Substitutions in a nanobody designed against an HTH arsR-type domain-containing protein

The target was an HTH arsR-type domain-containing protein: MSQFNEMNRHATAAASLLKALAHPERLMVLCQLVEGEKGVGELLARSQLGQSAFSQQLSVLKRQGLVRSRKVSQQIYYSLVSEAAADVLAALQTHFCHSENKESR

The starting nanobody, numbered sequentially along its chain, was: EVQLVESGGGLVQPGGSLTLSCAASGSISSIARAAWYRQAPGKKRELVAGIYSGGLKFYADSVKGRFTISRDNAKNSVYLQMNSLRAEDTAVYYCAVRLSFRNPEEHWGQGTLVTVSS

Predicted complex (target, then binder):
């Protein structure tokens, strides 16, 4: 039970998180959600994907526990809900997102 | 229950500086995300800056390079250092916090007025 299999499970969980982040469209969604909850229409407007393909990407993020959806009337909103994802994005911010309103100095 | 108290607003000349503070009190174990918003008369409330518990920061384009957000977890406090202030920075500034990553609900302060005028 408490063997090298526990180490393997931690590595598998970490790899799953990184795999979910390792897609340009999913990463762009997460970067937008850093600023706060956003409607699906707003997220789609910034995407290069059609609606069906975009919905599949949101499903990946949701299944991996990185985002949460909330339905209000006929509108769907997404929020970033993963501390681990936010921490990875912090590490990436220093190297890739200098034009965003991020810490540059 | 969580209460947020903003302070540090006031009247300042163009080019001047102010530091806004947001102190959170009540039943708080942590602050997952804190952000400052502002609302000028006749305009929609807009994001100014934010900070996550892990250090991720973000800023509106209009304040980048002039404003710096920071936090003091021991005091459950969040700060906005505003430098090189301009007339267009005049607004009521609001602090908003998320207490956990799993619940995206935000708690809001009452606001502090910043006026940049000669």
């Amino acid at each position: 039970m408490s063997q090298f299999n526990e180490m393997n499970r931690h590595a598998t969980a970490a790899a799953s998180l990184l795999k979910a982040l390792a897609h340009p469209e999913r990463l762009m969604v997460l970067c937008q959600l850093v600023e706060g909850e956003k409607g699906v229409g707003e997220l789609l407007a910034r995407s290069q994907l059609g609606q069906s393909a975009f919905s599949q990407q949101l499903s990946v993020l949701k299944r991996q526990g990185l985002v949460r959806s909330r339905k209000v009337s006929q509108q769907i909103y997404y929020s970033l809900v993963s501390e681990a994802a936010a921490d990875v994005l912090a590490a990436l911010q220093t190297h890739f997102c200098h034009s965003e309103n991020k810490e540059s100095r | 229950e969580v209460q947020l108290v903003e302070s540090g607003g006031g009247l300042v000349q163009p080019g001047g500086s102010l530091t806004l503070s947001c102190a959170a009190s009540g039943s708080i174990s942590s602050i997952a995300r804190a952000a400052w918003y502002r609302q000028a008369p006749g305009k929609k409330r807009e994001l100014v800056a934010g900070i996550y518990s892990g250090g991720l920061k973000f800023y509106a384009d209009s304040v980048k390079g002039r404003f710096t957000i920071s936090r003091d977890n021991a005091k459950n406090s969040v700060y906005l250092q505003m430098n090189s202030l301009r007339a267009e920075d005049t607004a009521v500034y609001y602090c908003a916090v998320r207490l956990s990553f799993r619940n995206p609900e935000e708690h809001w302060g009452q606001g502090t007025l910043v006026t940049v005028s000669s």

All structures and binding effects described here were computed, and none was measured experimentally.

The first design combined the binder substitutions p.Arg33Tyr and p.Pro104Glu. Arg33, in CDR1, had hydrogen-bonded to the backbone of target Val34 and Glu35, while Pro104, in CDR3, had rested against target Arg68 and Ser79. The prediction: a far worse binder. No reliable complex emerged, possibly because tyrosine could not replace arginine's hydrogen bonds and positive charge, although either substitution could have been responsible.

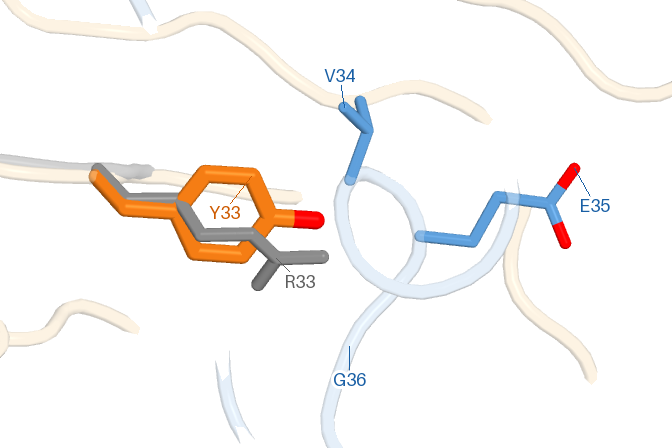
Binder p.Arg33Tyr overlaid on the parent pose near target Val34 and Glu35, with the old side chain gray, the new one orange and target residues blue. Throughout, dashed lines are the polar contacts of just the one model drawn; only those that persist from model to model count as bonds in the text.

The next design paired p.Tyr59Thr, at a CDR2 position without persistent target contact, with p.Pro104Trp, beside target Arg68 and Ser79. The computed binding call was essentially no change, and the parent sequence was kept. Trp104 packed against target Ser79 and hydrogen-bonded to it, but binder Arg33 and Arg98 lost their respective bonds to target Val34 and Leu80. These effects may have cancelled.

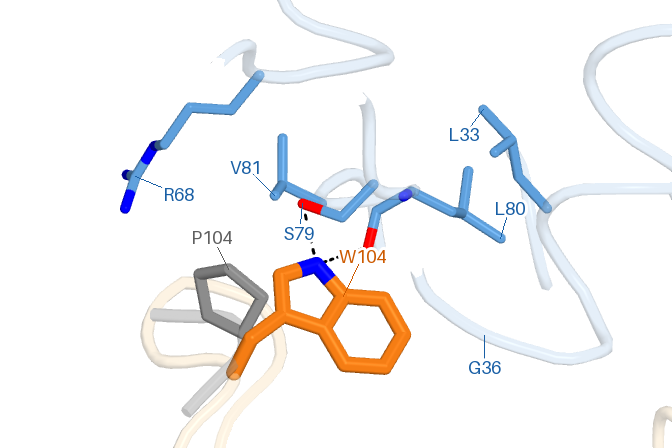
Binder p.Pro104Trp near target Arg68, Ser79 and Leu80.

Two changes were then made, p.Phe58His and p.Arg102Trp. Phe58, in CDR2, had covered target Val34 and Glu35, and the backbone of Arg102 had hydrogen-bonded to target Arg68. The predicted outcome for binding was a steep decline. The nanobody could not be placed with confidence. Polar histidine may have suited the valine poorly, but its effect was not isolated.

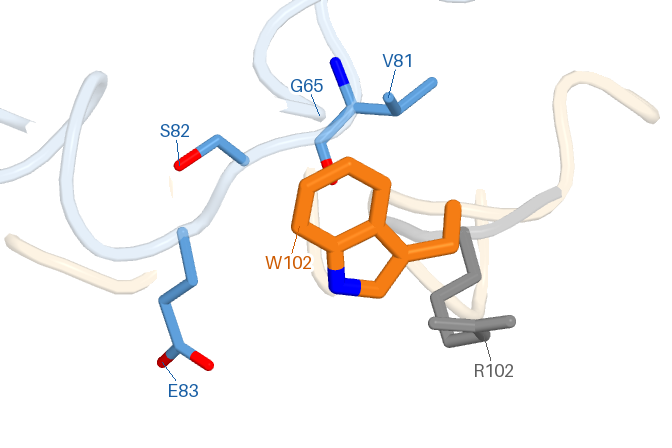
Binder p.Arg102Trp overlaid on the parent pose near target Gly65, Val81 and Glu83.

Another design carried p.Phe58Leu and p.Phe101Tyr, replacing one ring on target Val34 and Glu35 and another on target Val81, Ser82, Glu83 and Ala86. The pair was predicted to be a major setback. Without a dependable structure, the loss of aromatic surface at position 58 and the added hydroxyl at 101 both remained plausible causes.

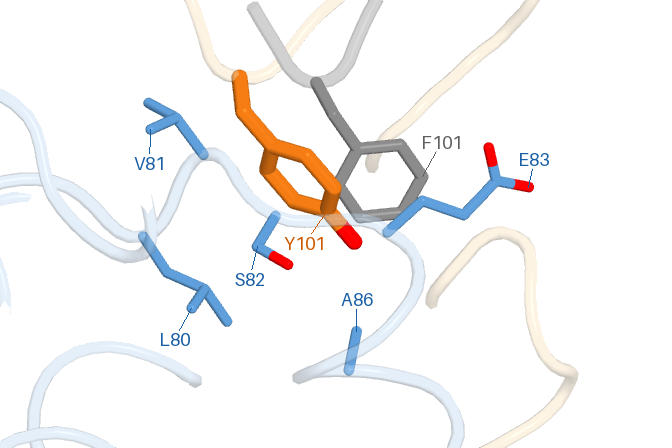
Binder p.Phe101Tyr overlaid on the parent pose near target Val81, Ser82, Glu83 and Ala86.

Next came p.Gly55Ile with p.Phe58Tyr. Gly55 had only grazed target Ala90, whereas Phe58 had lain against target Val34 and Glu35. The modelled result: a worse binder. Its placement was uncertain. Branched isoleucine might have strained CDR2, or the tyrosine hydroxyl might have been poorly accommodated.

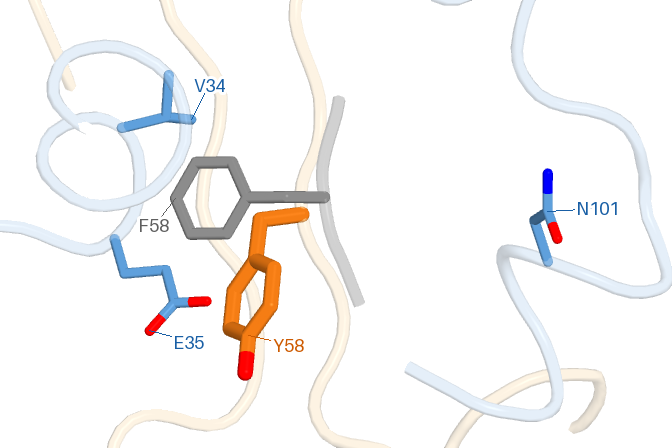
Binder p.Phe58Tyr near target Val34, Glu35 and Asn101.

The single substitution p.Leu56Ala shortened a CDR2 side chain nestled among target Val34, Leu89, Ala90 and Gln93. The computed call for binding was a loss. Ala56 made only glancing contact with target Ala86, Asp87 and Ala90, suggesting that a methyl group was too small to cover this largely hydrophobic helical patch.

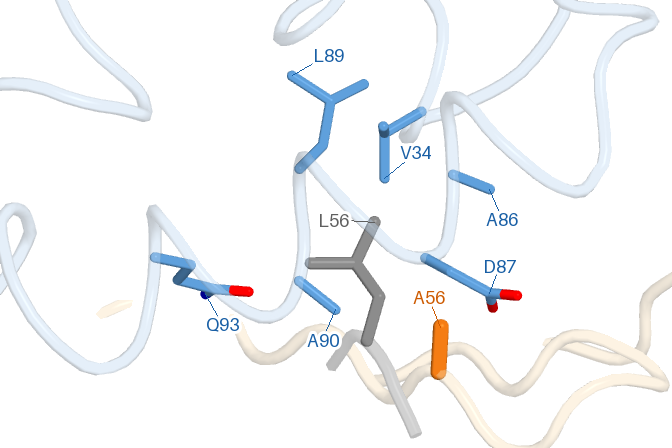
Binder p.Leu56Ala near target Val34, Ala86, Leu89 and Ala90.

A larger residue was placed on the same patch with p.Leu56Tyr. The expected outcome for binding was a decline. Tyr56 packed against target Val34, Ala90 and Gln93 and hydrogen-bonded to the last, but no longer engaged Leu89. Elsewhere, binder Pro104 gained contact with target Val81, and binder Arg33 lost its bond to target Val34. Leucine's branched shape apparently mattered more than extra bulk or a new hydrogen bond.

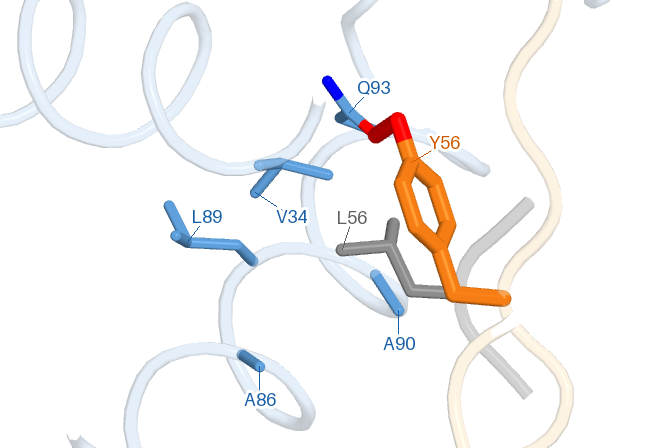
Binder p.Leu56Tyr near target Val34, Leu89, Ala90 and Gln93.

In CDR1, p.Ser30Leu replaced a serine that had no sustained contact with the target. It was predicted to be an improvement and entered the parent sequence. Leu30 made no sustained contact either, so the interface did not explain the gain.

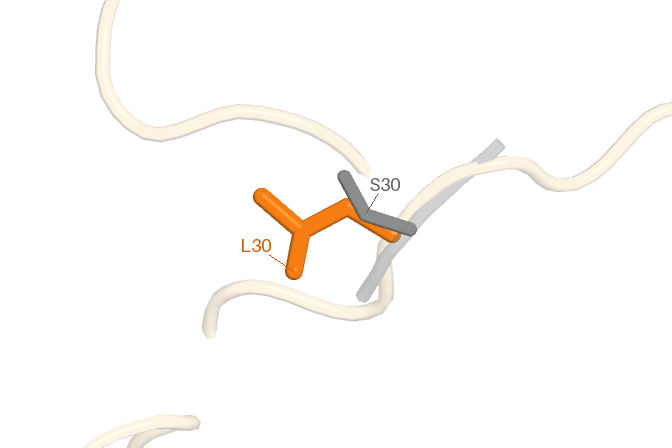
Binder p.Ser30Leu, with no target residue near enough to be drawn.

On this background, p.Arg33Leu was combined with p.Phe101Tyr. In the updated parent sequence, Arg33 had bonded to the backbone of target Glu35, and Phe101 had leaned on target Glu83. The prediction: a much poorer binder. No convincing arrangement of the two proteins was found. A leucine side chain cannot donate hydrogen bonds, which offered one explanation, though Tyr101 could also have contributed.

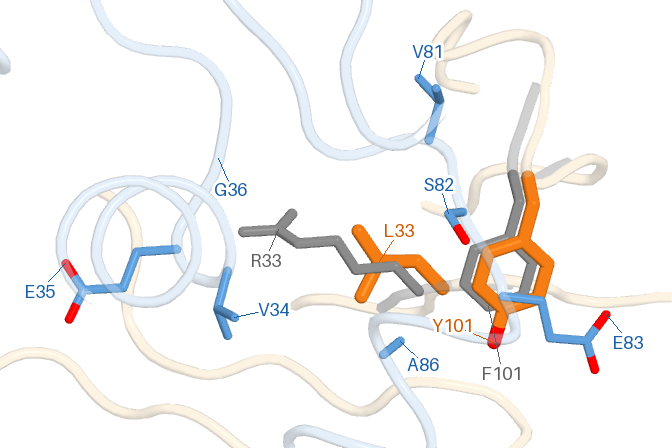
Binder p.Arg33Leu and p.Phe101Tyr near target Val34, Glu35, Ser82 and Glu83.

The following design joined p.Lys57Phe to p.Asn103Asp. Lys57 had hydrogen-bonded through its backbone to target Gln93, and Asn103 had brushed target Arg68. The computed binding call was a gain, and both substitutions were carried forward. Phe57 kept the backbone bond and added packing against Gln93, while Asp103 stayed at the fringe of Arg68. The added packing, a favorable charge near that arginine, or both may have helped.

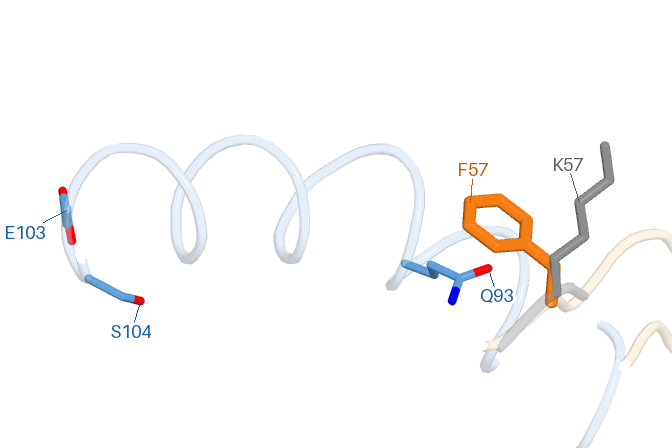
Binder p.Lys57Phe near target Gln93, Glu103 and Ser104.

CDR3 was then altered by p.Phe101His and p.Arg102Trp. Phe101 had contacted target Ser82 and Glu83, and the Arg102 backbone had bonded to target Arg68. Predicted binding declined. His101 retained only the Glu83 contact. Trp102 preserved the backbone bond and packed against target Arg68 and Val81, while binder Pro104 lost its packing on Arg68. Greater polarity at 101 or crowding by tryptophan could have outweighed the new contacts.

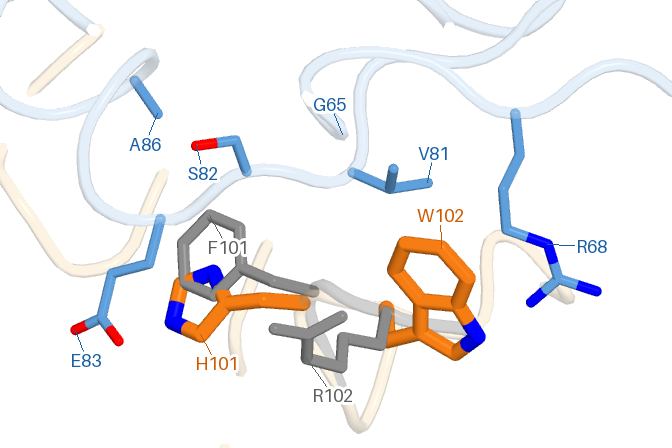
Binder p.Phe101His and p.Arg102Trp near target Arg68, Val81, Ser82 and Glu83.

Tested alone, p.Phe58Glu put an acidic group in place of the ring on target Val34 and Glu35. It was expected to be a severe setback. The model gave no trustworthy pose, plausibly because glutamate both removed hydrophobic cover from the valine and repelled the target's own glutamate.

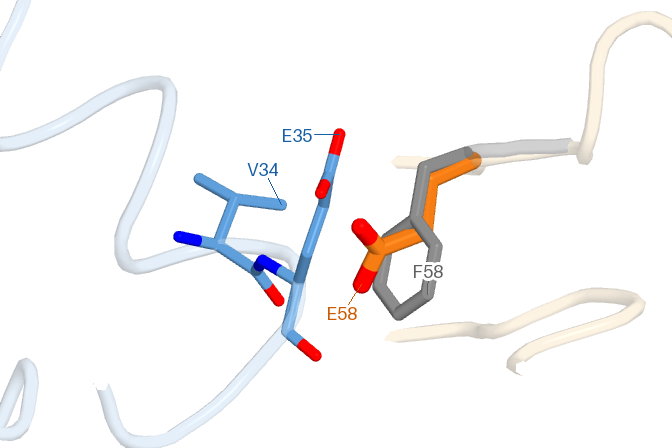
Binder p.Phe58Glu overlaid on the parent pose near target Val34 and Glu35.

A further design combined p.Leu56Tyr and p.Phe101His. Leu56 had touched target Val34, Ala86, Leu89, Ala90 and Gln93, and Phe101 had met target Ser82 and Glu83. The modelled result: a far worse binder. New contacts could not be assigned reliably. Both substitutions made nonpolar contact residues more polar, and their costs may have accumulated.

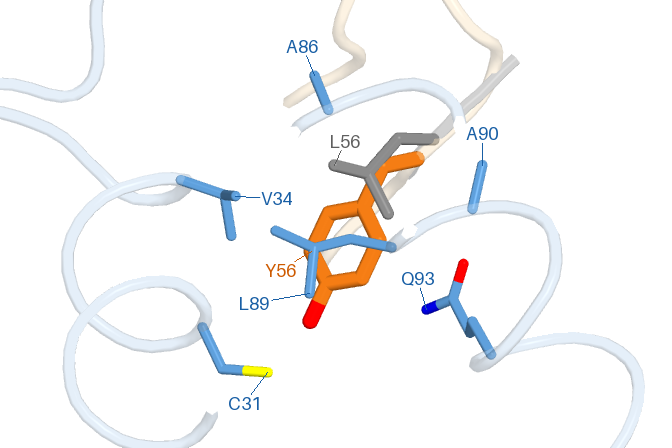
Binder p.Leu56Tyr near target Val34, Ala86, Leu89, Ala90 and Gln93.

The substitution p.Phe58Leu was next examined by itself, again removing the ring from target Val34 and Glu35. The computed call was a loss of binding. Leu58 still touched both residues, so the difference presumably lay in the quality of packing, with a broad, flat ring covering them better.

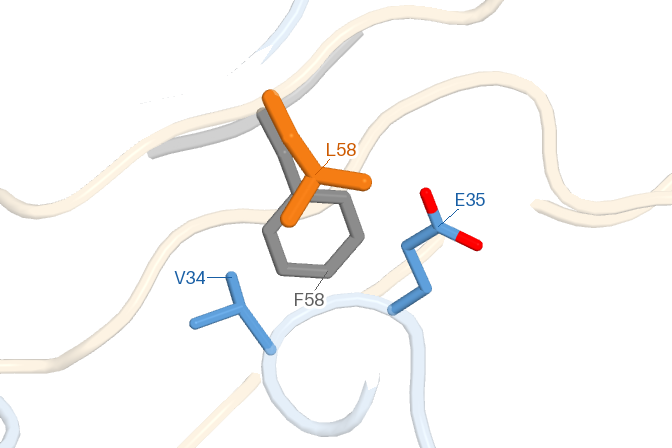
Binder p.Phe58Leu near target Val34 and Glu35.

Two phenylalanines were changed together by p.Phe57Tyr and p.Phe101Leu. The first had engaged target Gln93 through packing and a backbone bond, and the second had rested on target Ser82 and Glu83. The predicted outcome for binding was an improvement, and both joined the parent sequence. Tyr57 kept the Gln93 contacts, while Leu101 packed against target Val81 and Glu83 and bonded to Glu83 through its own backbone. The nanobody also shifted. Its Arg102 gained packing on target Val81, its Pro104 eased away from target Arg68 and Ser79, and its Arg98 lost the bond to target Leu80 and approached the like-charged target Arg68. Leucine may have let CDR3 settle more favorably, but neither substitution was tested alone.

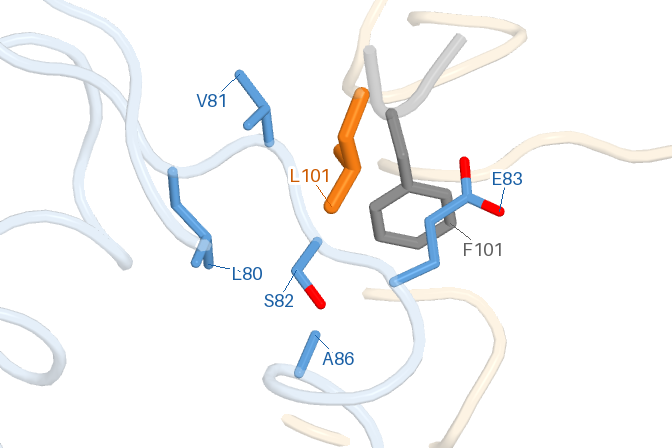
Binder p.Phe101Leu near target Val81, Ser82, Glu83 and Ala86.

The substitution p.Pro104Gln replaced a proline that now only skimmed target Arg68. It was predicted to be about neutral and was not retained. Gln104 made marginal contact with target Arg68 and Arg70, consistent with a position that contributed little in this pose.

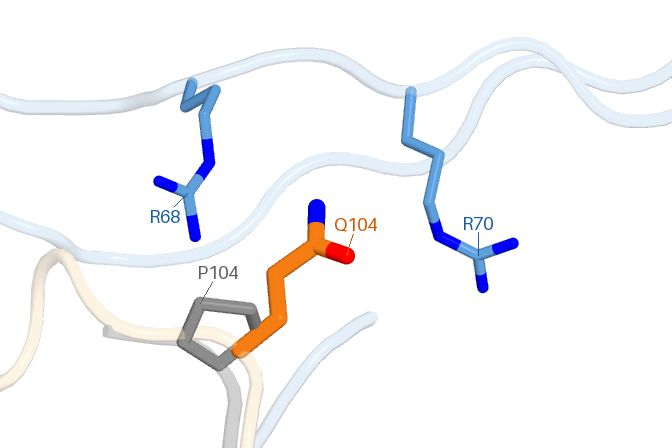
Binder p.Pro104Gln near target Arg68 and Arg70.

In CDR2, p.Tyr52Leu removed a tyrosine that had hydrogen-bonded to the backbone of target Val34 and packed against target Val34, Leu80 and Ala86. The prediction: a weaker binder. Leu52 scarcely reached those three residues and formed no such bond. Binder Leu101 gained contact with target Leu80, and binder Arg98 no longer lay close to target Arg68, but this apparently did not compensate for losing tyrosine's reach and hydroxyl.

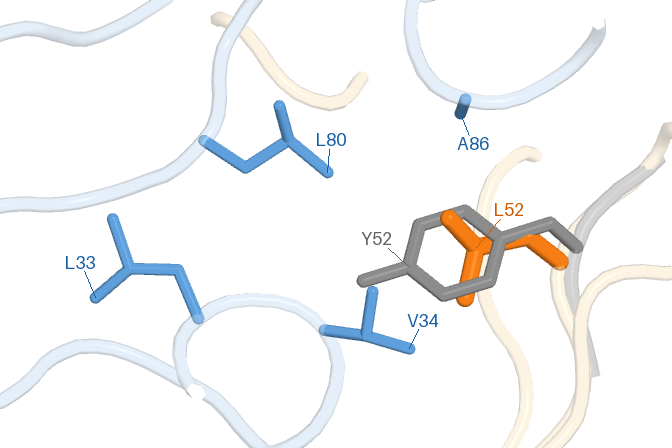
Binder p.Tyr52Leu near target Val34, Leu80 and Ala86.

The adjacent substitutions p.Tyr57Thr and p.Phe58Tyr altered one ring lying on target Gln93 and another lying on target Val34 and Glu35. The computed binding call was a loss. Thr57 kept the backbone bond to Gln93 but gave up the packing, whereas Tyr58 retained both neighbors. The missing ring at 57 was a plausible cause, although Tyr58 had also appeared in an earlier unfavorable pair.

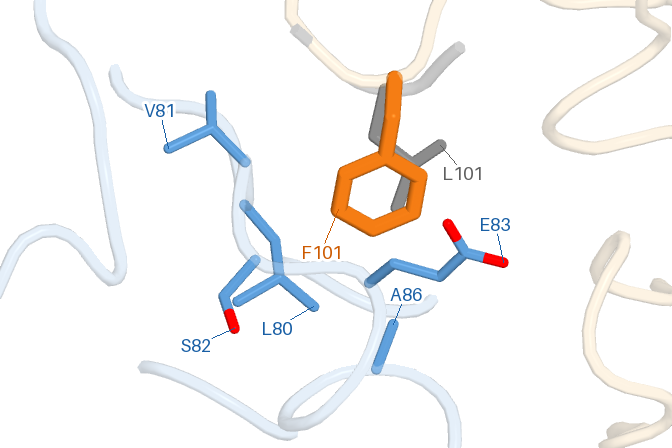
Binder p.Leu101Phe near target Val81, Ser82, Glu83 and Ala86.

That design had been preceded by one pairing p.Leu56Gly with p.Leu101Phe on the same parent sequence. Leu56 had covered target Val34, Ala86, Leu89, Ala90 and Gln93, and Leu101 had engaged target Val81 and Glu83. The pair was predicted to be a large setback, and no credible complex was obtained. Removing the side chain at 56 probably contributed, given the result with alanine, but the return of phenylalanine could also have mattered.

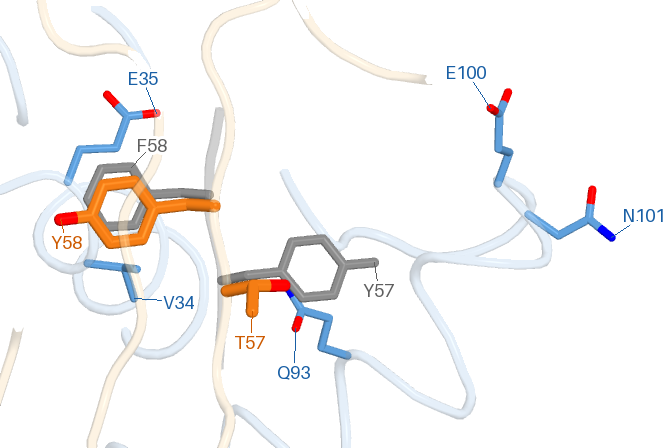
Binder p.Tyr57Thr and p.Phe58Tyr near target Val34, Glu35 and Gln93.

The best design overall, predicted to bind far better than the starting nanobody, carried p.Ser30Leu, p.Lys57Tyr, p.Phe101Leu and p.Asn103Asp: EVQLVESGGGLVQPGGSLTLSCAASGSISLIARAAWYRQAPGKKRELVAGIYSGGLYFYADSVKGRFTISRDNAKNSVYLQMNSLRAEDTAVYYCAVRLSLRDPEEHWGQGTLVTVSS

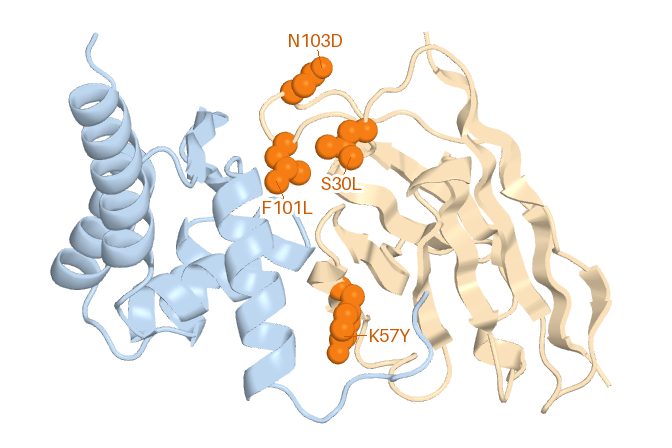
The final complex, with the target pale blue, the binder pale orange and side chains differing from the start shown as orange spheres.

Taken together, the predictions favored a binder anchored by CDR2 on the target's helical surface around Val34, Glu35 and Ala86 to Gln93. The preferred binder residues were tyrosine at 52, for packing and a bond to the target backbone, leucine at 56, to fit the hydrophobic patch, and phenylalanine at 58, to cover target Val34 and Glu35. Paired substitutions also supported, less directly, a hydrogen-bonding arginine at 33, an aromatic ring at 57 against target Gln93, and leucine at 101 against target Val81 and Glu83. Binder Leu30 was favored without an evident contact, Asp103 was never assessed alone, and position 104 appeared comparatively tolerant. The predictions argued against shrinking 52, placing very small residues or tyrosine at 56, and replacing the phenylalanine at 58, especially with an acidic side chain.